# Mutating a minibinder against a SnoaL-like domain-containing protein

The target, a SnoaL-like domain-containing protein: MKYSFAFITLVVMAACSPANNGSATSTAMLTDREIVEALDAEMAEFTAGWAAGDPERLSDLYTEDAVRILHDVSEPIRGKDAIRAEWVARFASEEERSSEATINNVRLSYRVIGPDLVIVDGLYEIFDEEGDFGYRGFWSTVERIRDGVARIVFETAGEYKVE

The starting minibinder, 91 residues long: GEDLRFESLEAFRAYFRARFRSFLFSVSSSSSSSSASELRRRLKLFKREFYRSLRRLQRNGIISPSEARKQFLRFSKRFRRLRERLRALES

The predicted pose of the binder on its target:
């Protein structure tokens, strides 16, 4: 992924357009295909790490200076090390959890907000192994995408009202 | 089914602990594959009642979202174990 100065100016103008405005000429501008592929790969790794109860796999999806703000944690979690520690604590409190529980992560939308930055919003749903619904929530992230790899810079998540 | 209401996590756990013991006794005392089908149907209803009651505890502010999540994940494992025992009766 190598870029040129002259095209960066054109990419900035195109990046102000709605999502899905792929650029065939920009090496500094992410295409929709590149964005979707990177985000899908990240979501697949999140799903696998969550299913395994693996704090290391999950924390690897965050940048060193990432921030998580969670509805059930009393203050922001700042930095990858603190994020890893929170995943460790969370899985320890769920030590008898079913390994067969599944998560359905759904990306609802994304919007390019910089040359390598995308804001994403979505939901998640947790089910037991028979597919019976457990709980549902929301998430939103700011993602940095470089060399085809998406990493979470900022995340907020919570649970929808139970109904 | 009748919707159950619990005023505390402790009352909820006591009720469902007794229900699990009773169900486990029913499974352990069964000797035929024909009774396993009925027990499997009853287990599905029992699980549905448990999950509904758990969501009500959370909705009513009696337990936190974190506590509800933990109980859901833990008990889905227990329901799986009961299903495995019932599957053994069907073979």
């Amino acid at each position: 992924m190598k870029y040129s100065f002259a095209f960066i100016t054109l990419v900035v103008m195109a990046a102000c357009s709605p999502a899905n405005n792929g650029s065939a000429t920009s090496t500094a501008m992410l295409t929709d295909r590149e964005i979707v592929e990177a985000l899908d790969a990240e979501m697949a790794e999140f799903t696998a790490g969550w299913a395994a109860g693996d704090p290391e796999r999950l924390s690897d999806l965050y940048t060193e200076d990432a921030v998580r703000i969670l509805h059930d944690v009393s203050e922001p979690i700042r930095g990858k090390d603190a994020i890893r520690a929170e995943w460790v604590a969370r899985f320890a409190s769920e030590e008898e959890r079913s390994s067969e529980a599944t998560i359905n992560n759904v990306r609802l939308s994304y919007r390019v907000i910089g040359p390598d930055l995308v804001i994403v919003d979505g939901l998640y749903e947790i089910f037991d192994e028979e597919g019976d619904f457990g709980y549902r929530g929301f998430w939103s992230t700011v993602e940095r995408i470089r060399d085809g790899v998406a990493r979470i810079v900022f995340e907020t998540a919570g649970e929808y009202k139970v109904e | 089914g009748e919707d159950l209401r619990f005023e505390s996590l402790e009352a909820f756990r006591a009720y469902f602990r007794a229900r699990f013991r009773s169900f486990l006794f029913s499974v352990s005392s069964s000797s035929s594959s024909s009774s396993a089908s009925e027990l499997r149907r009853r287990l599905k209803l029992f699980k549905r009642e448990f999950y509904r009651s758990l969501r009500r505890l959370q909705r009513n502010g009696i337990i936190s979202p974190s506590e509800a999540r933990k109980q859901f994940l833990r008990f889905s494992k227990r329901f799986r174990r009961l299903r495995e025992r019932l599957r053994a009766l069907e073979s």

The site consists mostly of loops. On the target, D128, E129, E130 and D132 form an acidic stretch, D72 and E159 add more negative charge, and W50, Y135 and V162 offer nonpolar surface. The binder faces them with helices 2 and 3.

All structures and binding outcomes here are in silico predictions, computed rather than measured. Each design is made from the best one so far, called the reference, and compared with it. The starting minibinder is the first reference.

## Design 1: R74->D/R78->D

Both arginines sit on binder helix 3, where R74 grazes target E96 and R97, and R78 only just reaches target E96. The pair pushes predicted binding sharply downward and is dropped. No reliable bound structure emerges, but two new carboxylates near E96 plausibly turn attraction into repulsion.

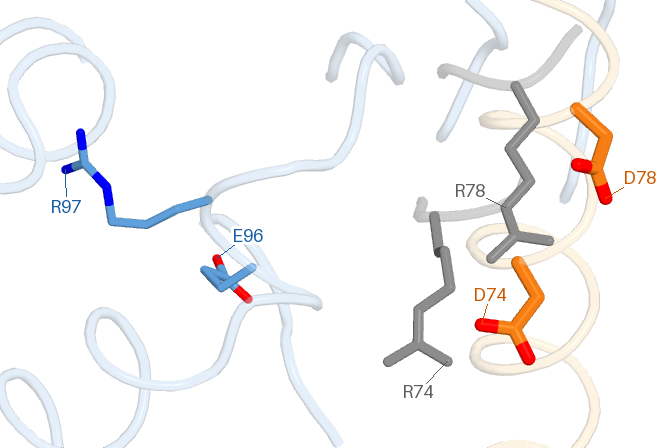
R74->D/R78->D near target E96 and R97, with old side chains gray, new ones orange and target residues blue. Throughout, dashed lines are the polar contacts of just the one model drawn; the text goes by what most predictions agree on, which may be fewer bonds.

## Design 2: K77->E/R83->M

On helix 3, K77 rests against target R97 and S98, while R83 forms salt bridges with target E129 and E130. Predicted engagement wanes greatly, so the reference stands. The variant cannot be placed with confidence. Methionine has no charge to sustain those bridges, which may explain part of the loss.

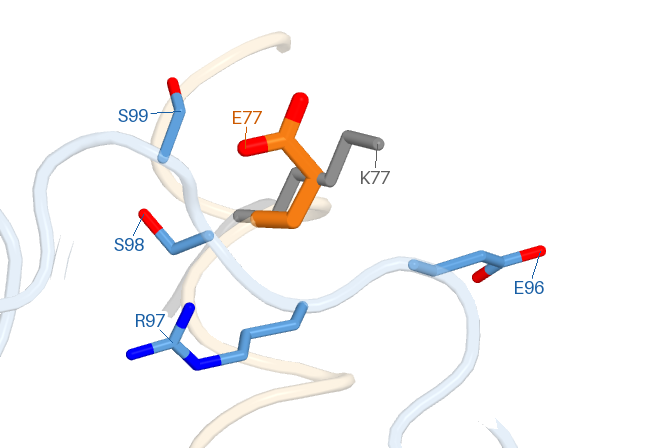
K77->E beside target E96, R97, S98 and S99.

## Design 3: Y51->N/L73->D

Y51, on helix 2, hydrogen-bonds to target D128 and touches D132. L73, on helix 3, lies against target W50, E94 and R97 and shares a backbone hydrogen bond with S98. The modelled interface is far worse than that of the reference, which stays. No clear binding mode remains. Asparagine may fall short of D128, and burying aspartate against a tryptophan is probably costly.

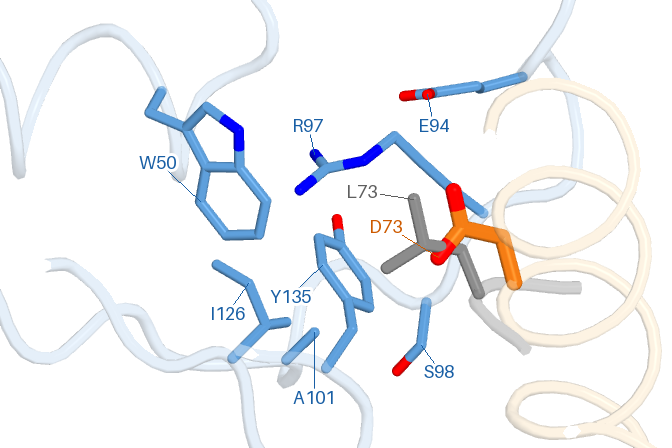
L73->D overlaid on the reference pose, near target W50, E94, R97 and Y135.

## Design 4: R74->A/S76->N

These helix 3 residues make only glancing contacts, R74 with target E96 and R97, and S76 with target S98 and D128. The variant is predicted to associate far less readily and is set aside. Its placement is uncertain, and such light contacts do not explain so large a loss, though asparagine may crowd position 76.

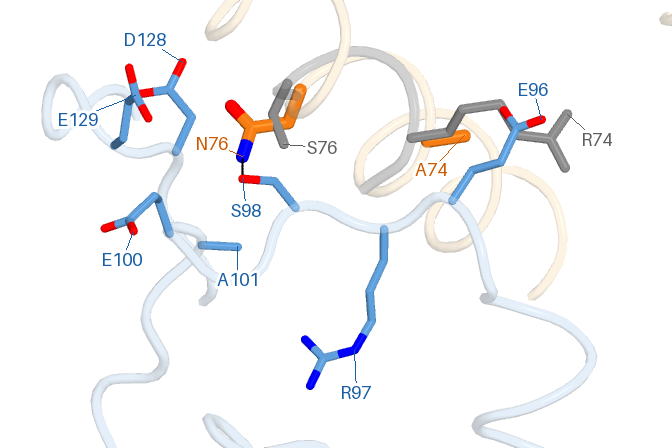
R74->A/S76->N with target E96, R97, S98 and D128.

## Design 5: P65->M/F72->Y

On helix 3, P65 brushes target H71 and E159, while F72 nestles among target F127, D128, F133, G134 and Y135. The predicted grip loosens drastically, and neither mutation is kept. With no dependable structure, the cause is a guess: tyrosine's hydroxyl may not fit this snug spot, or methionine may be too bulky.

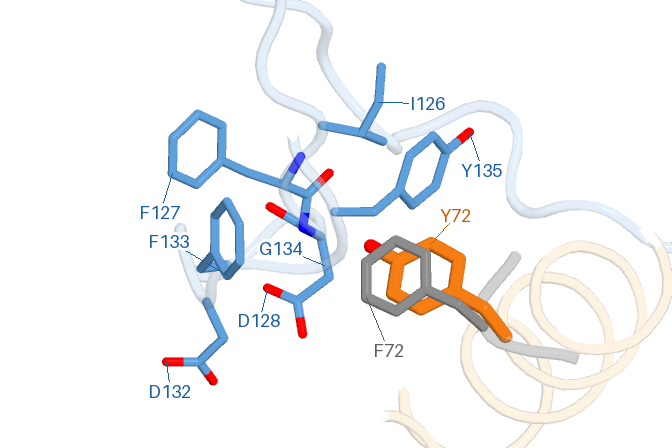
F72->Y overlaid on the reference pose, among target F127, D128, F133, G134 and Y135.

## Design 6: Q58->T/R74->E

Q58, on helix 2, leans on target V162, and R74 skims target E96 and R97. Note that this pair greatly weakens predicted affinity, leaving the reference unchanged. The complex is poorly defined. Every design lacking R74 has fared badly, hinting that its charge matters, but β-branched threonine is also a poor helix former.

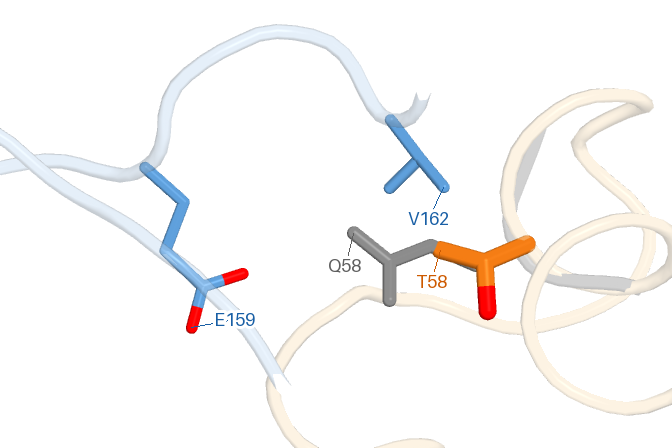
Q58->T overlaid on the reference pose, near target E159 and V162.

## Design 7: R59->M/R69->V

R59, on helix 2, lightly touches target V162 and E163. R69, on helix 3, bridges to target D72 and E159 and lies against Y135, close to the target's like-charged R90. These mutations drive computed binding steeply down and are discarded. No trustworthy arrangement emerges, and losing R69's salt bridges seems the likeliest cause.

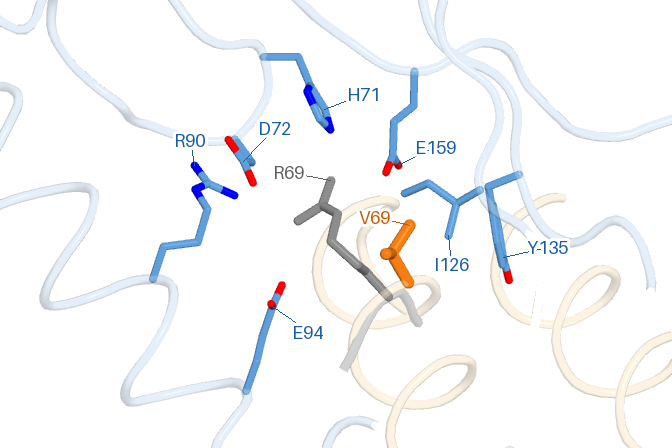
R69->V among target D72, R90, Y135 and E159.

## Design 8: F23->L/P65->A

F23, on helix 1, has no lasting target contact, and P65 sits at the fringe of target H71 and E159. Predicted engagement intensifies, and this design becomes the reference.

L23 still makes no steady contact and A65 grazes the same pair, so contacts do not explain the gain. Alanine may suit helix 3 better, or leucine may improve the binder's internal packing.

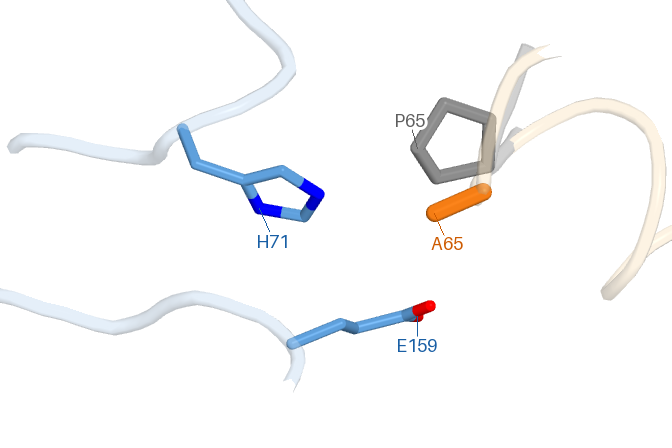
P65->A beside target H71 and E159.

## Design 9: F20->L/F75->E

Neither F20, on helix 1, nor F75, on helix 3, touches the target consistently. The computed interface is worse than that of the reference, so design 8 stays.

The new residues make no steady contact either, yet others shift. Binder R48 gains a salt bridge to target D132, and A65 settles against target H71. Meanwhile Q58 leaves target V162, R69 loses its bridge to target E159, and K70 leaves target S93. The phenylalanines may help hold the binding helices in position.

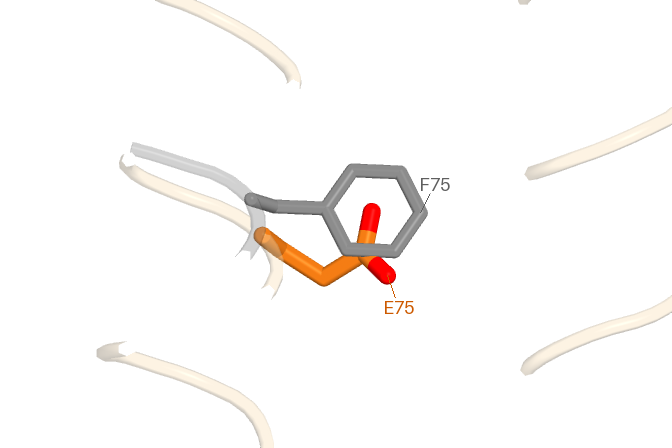
F75->E, with no target residue near enough to draw.

## Design 10: L73->F/R78->K

L73 contacts target W50, E94, R97 and S98, and in this reference R78 forms a salt bridge with target E96. The variant is expected to associate less readily and is not kept.

F73 adds contacts with target I126 and Y135 but loses the backbone bond to S98, and K78 holds nothing steadily. Binder K70, F72 and K77 lose touch with target S93, F133 and R97, respectively. These losses seem to outweigh the added packing.

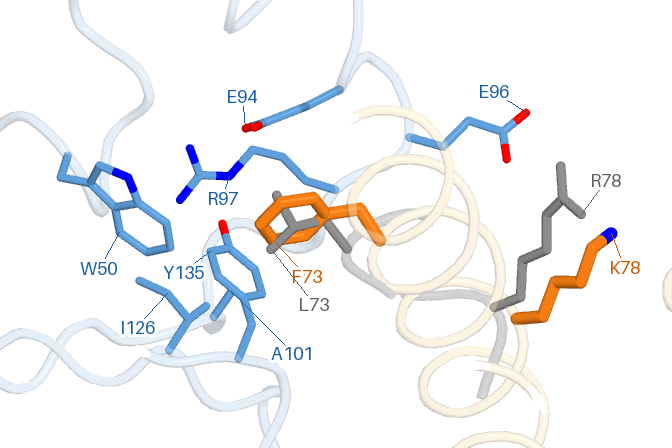
L73->F/R78->K with target W50, E96, R97, I126 and Y135.

## Design 11: F72->W/L73->M

F72 fits against the target segment from F127 to Y135, and its neighbor L73 meets target W50, E94 and R97. The modelled grip loosens severely, and the pair is dropped. There is no convincing bound structure. As tyrosine also fared badly at 72, that spot may have no room beyond phenylalanine, though neither substitution was tested alone.

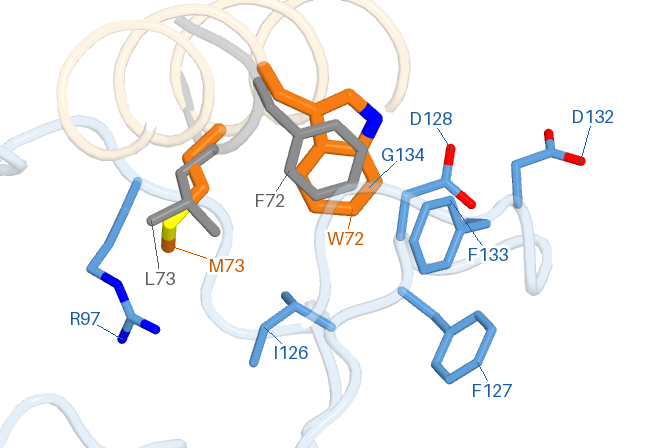
F72->W/L73->M overlaid on the reference pose, near target R97, F127, D128 and F133.

## Design 12: R59->Y/R83->I

R59 now hydrogen-bonds to the backbone of target E163, and R83 pairs with target E129 and E130. This combination weakens expected affinity by a wide margin, so the reference holds. The variant's position is unresolved. Removing two positive charges beside acidic residues probably sacrifices considerable attraction.

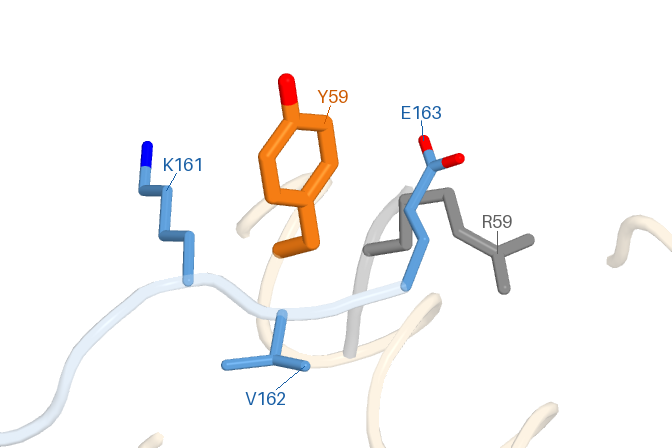
R59->Y beside target K161, V162 and E163.

## Design 13: R59->F/A65->E

R59 bonds to the backbone of target E163, while A65 just reaches target H71 and E159. The mutations send predicted binding far downward and are abandoned. No firm placement results. Phenylalanine's side chain cannot donate that hydrogen bond, and glutamate may be repelled by target E159.

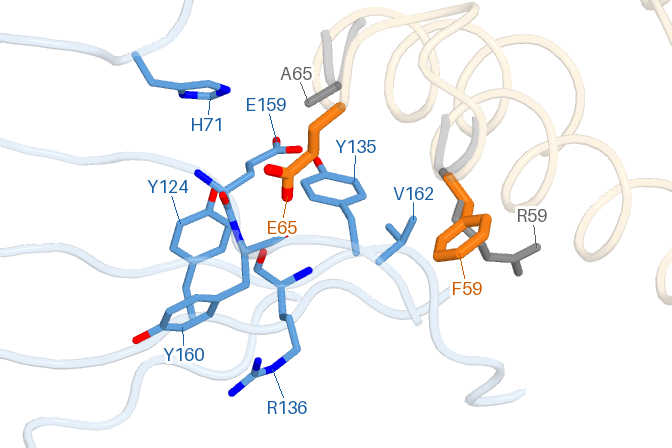
R59->F/A65->E overlaid on the reference pose, near target H71, Y135, E159 and V162.

## Design 14: Y51->V/Q58->E

Y51 hydrogen-bonds to target D128 and rests on D132, and Q58 touches target V162. Computed engagement falls away steeply, and design 8 remains the reference. The new contacts cannot be read reliably. Valine cannot replace tyrosine's hydrogen bond, and glutamate brings negative charge toward an already acidic surface, so either could be responsible.

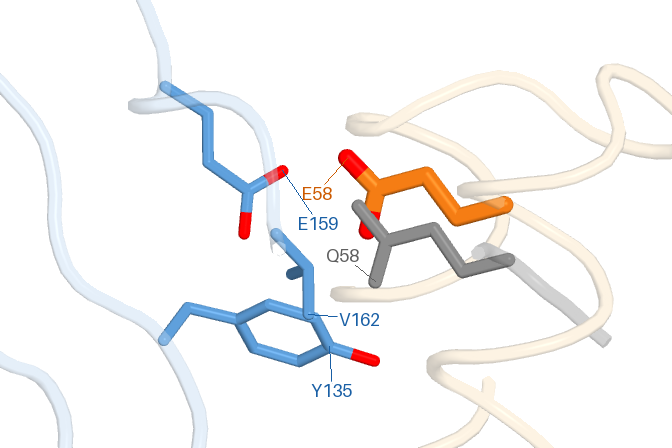
Q58->E near target Y135, E159 and V162.

## Design 15: A65->K/K77->R

A65 skirts target H71 and E159, and K77 lies along target R97 and S98. The predicted interface is far poorer than that of the reference, so neither change survives. The binding mode is unclear. Methionine, glutamate and lysine at 65 have all accompanied large losses, suggesting a problem of size more than charge, although each came with a second mutation.

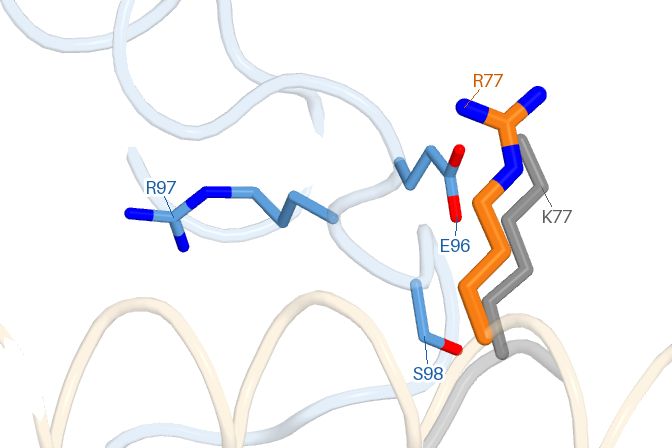
K77->R beside target E96, R97 and S98.

## Design 16: Q58->F/L73->F

Q58 rests on target V162, while L73 meets target W50, E94 and R97 and bonds to the S98 backbone. The variant is predicted to associate more readily and becomes the reference.

F58 lies against target E159 and K161. F73 keeps leucine's packing partners and adds target Y135, giving up the backbone bond. Binder K47 gains packing with target D128, and R55 gains packing with target F133 and a hydrogen bond to the G134 backbone. Binder F72 releases target F127 and F133, and K77 releases target R97.

L73->F also appeared in design 10, on the same reference, so its partner matters. The ring at 58, retention of R78, or both may account for the difference.

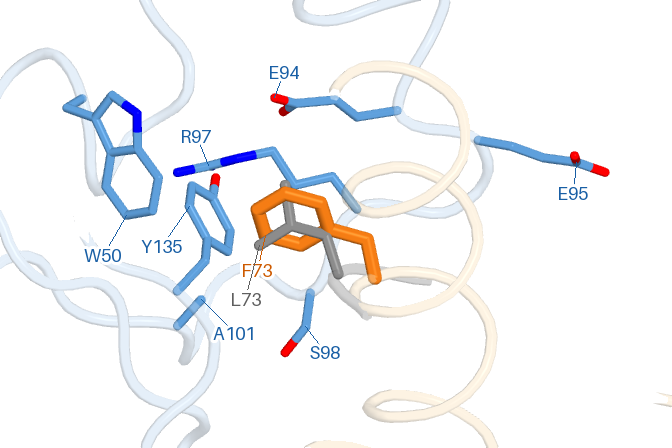
L73->F among target W50, E94, R97 and Y135.

## Design 17: A68->L/S76->A

On helix 3, A68 has no persistent target contact, and S76 grazes target S98 and D128. The predicted grip tightens, and both mutations join the reference.

L68 reaches target Y135, while A76 only brushes target D128. Leucine probably extends the nonpolar cover over Y135, and alanine may stabilize the helix while staying small. Their contributions cannot be separated.

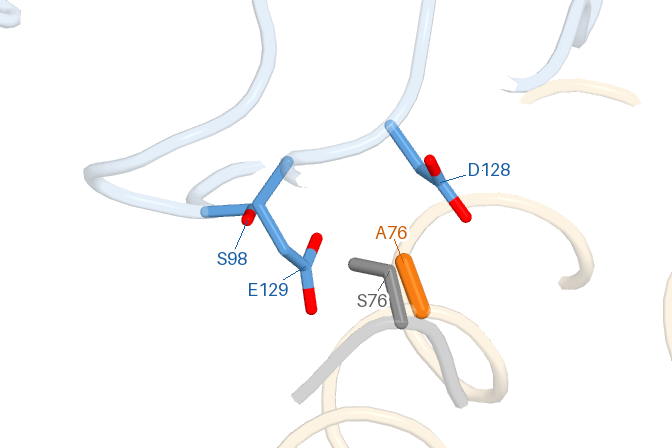
S76->A near target S98, D128 and E129.

## The final design

Design 17 is the best overall, with far better predicted binding than the start and a confidently modelled interface. It carries F23->L/Q58->F/P65->A/A68->L/L73->F/S76->A.

Its sequence: GEDLRFESLEAFRAYFRARFRSLLFSVSSSSSSSSASELRRRLKLFKREFYRSLRRLFRNGIISASELRKQFFRFAKRFRRLRERLRALES

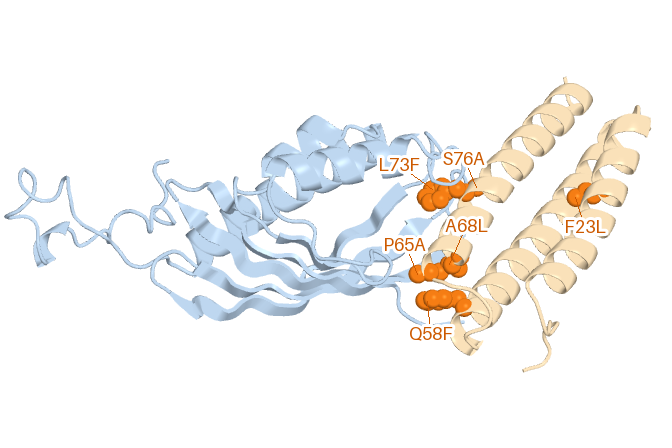
The whole final complex, with the target pale blue, the binder pale orange and side chains that differ from the start as orange spheres.

## What this target wants

The predictions favor a nonpolar center flanked by positive charge. At the center, binder L68, F72 and F73 gather around target Y135, with F72 also reaching target I126 and F73 reaching target W50. Binder F58 lays another ring against target E159, Y160 and K161.

Around them, long basic side chains pair with the target's acids: K47 with D128, E130 and D132; R69 with D72 and E159; R83 with E130; and R56 and R59 with E163. Binder Y51 hydrogen-bonds to target D128, and R55 to the backbone of target F133 and G134. Alanine appears to suit binder positions 65 and 76.

Because all mutations came in pairs, rules for single positions remain inferences. On the binder, the predictions favor keeping the interface arginines, Y51 and F72, along with F20 and F75, which may support the fold. They disfavor long side chains at 65, larger rings at 72, and new acidic residues facing this already acidic site.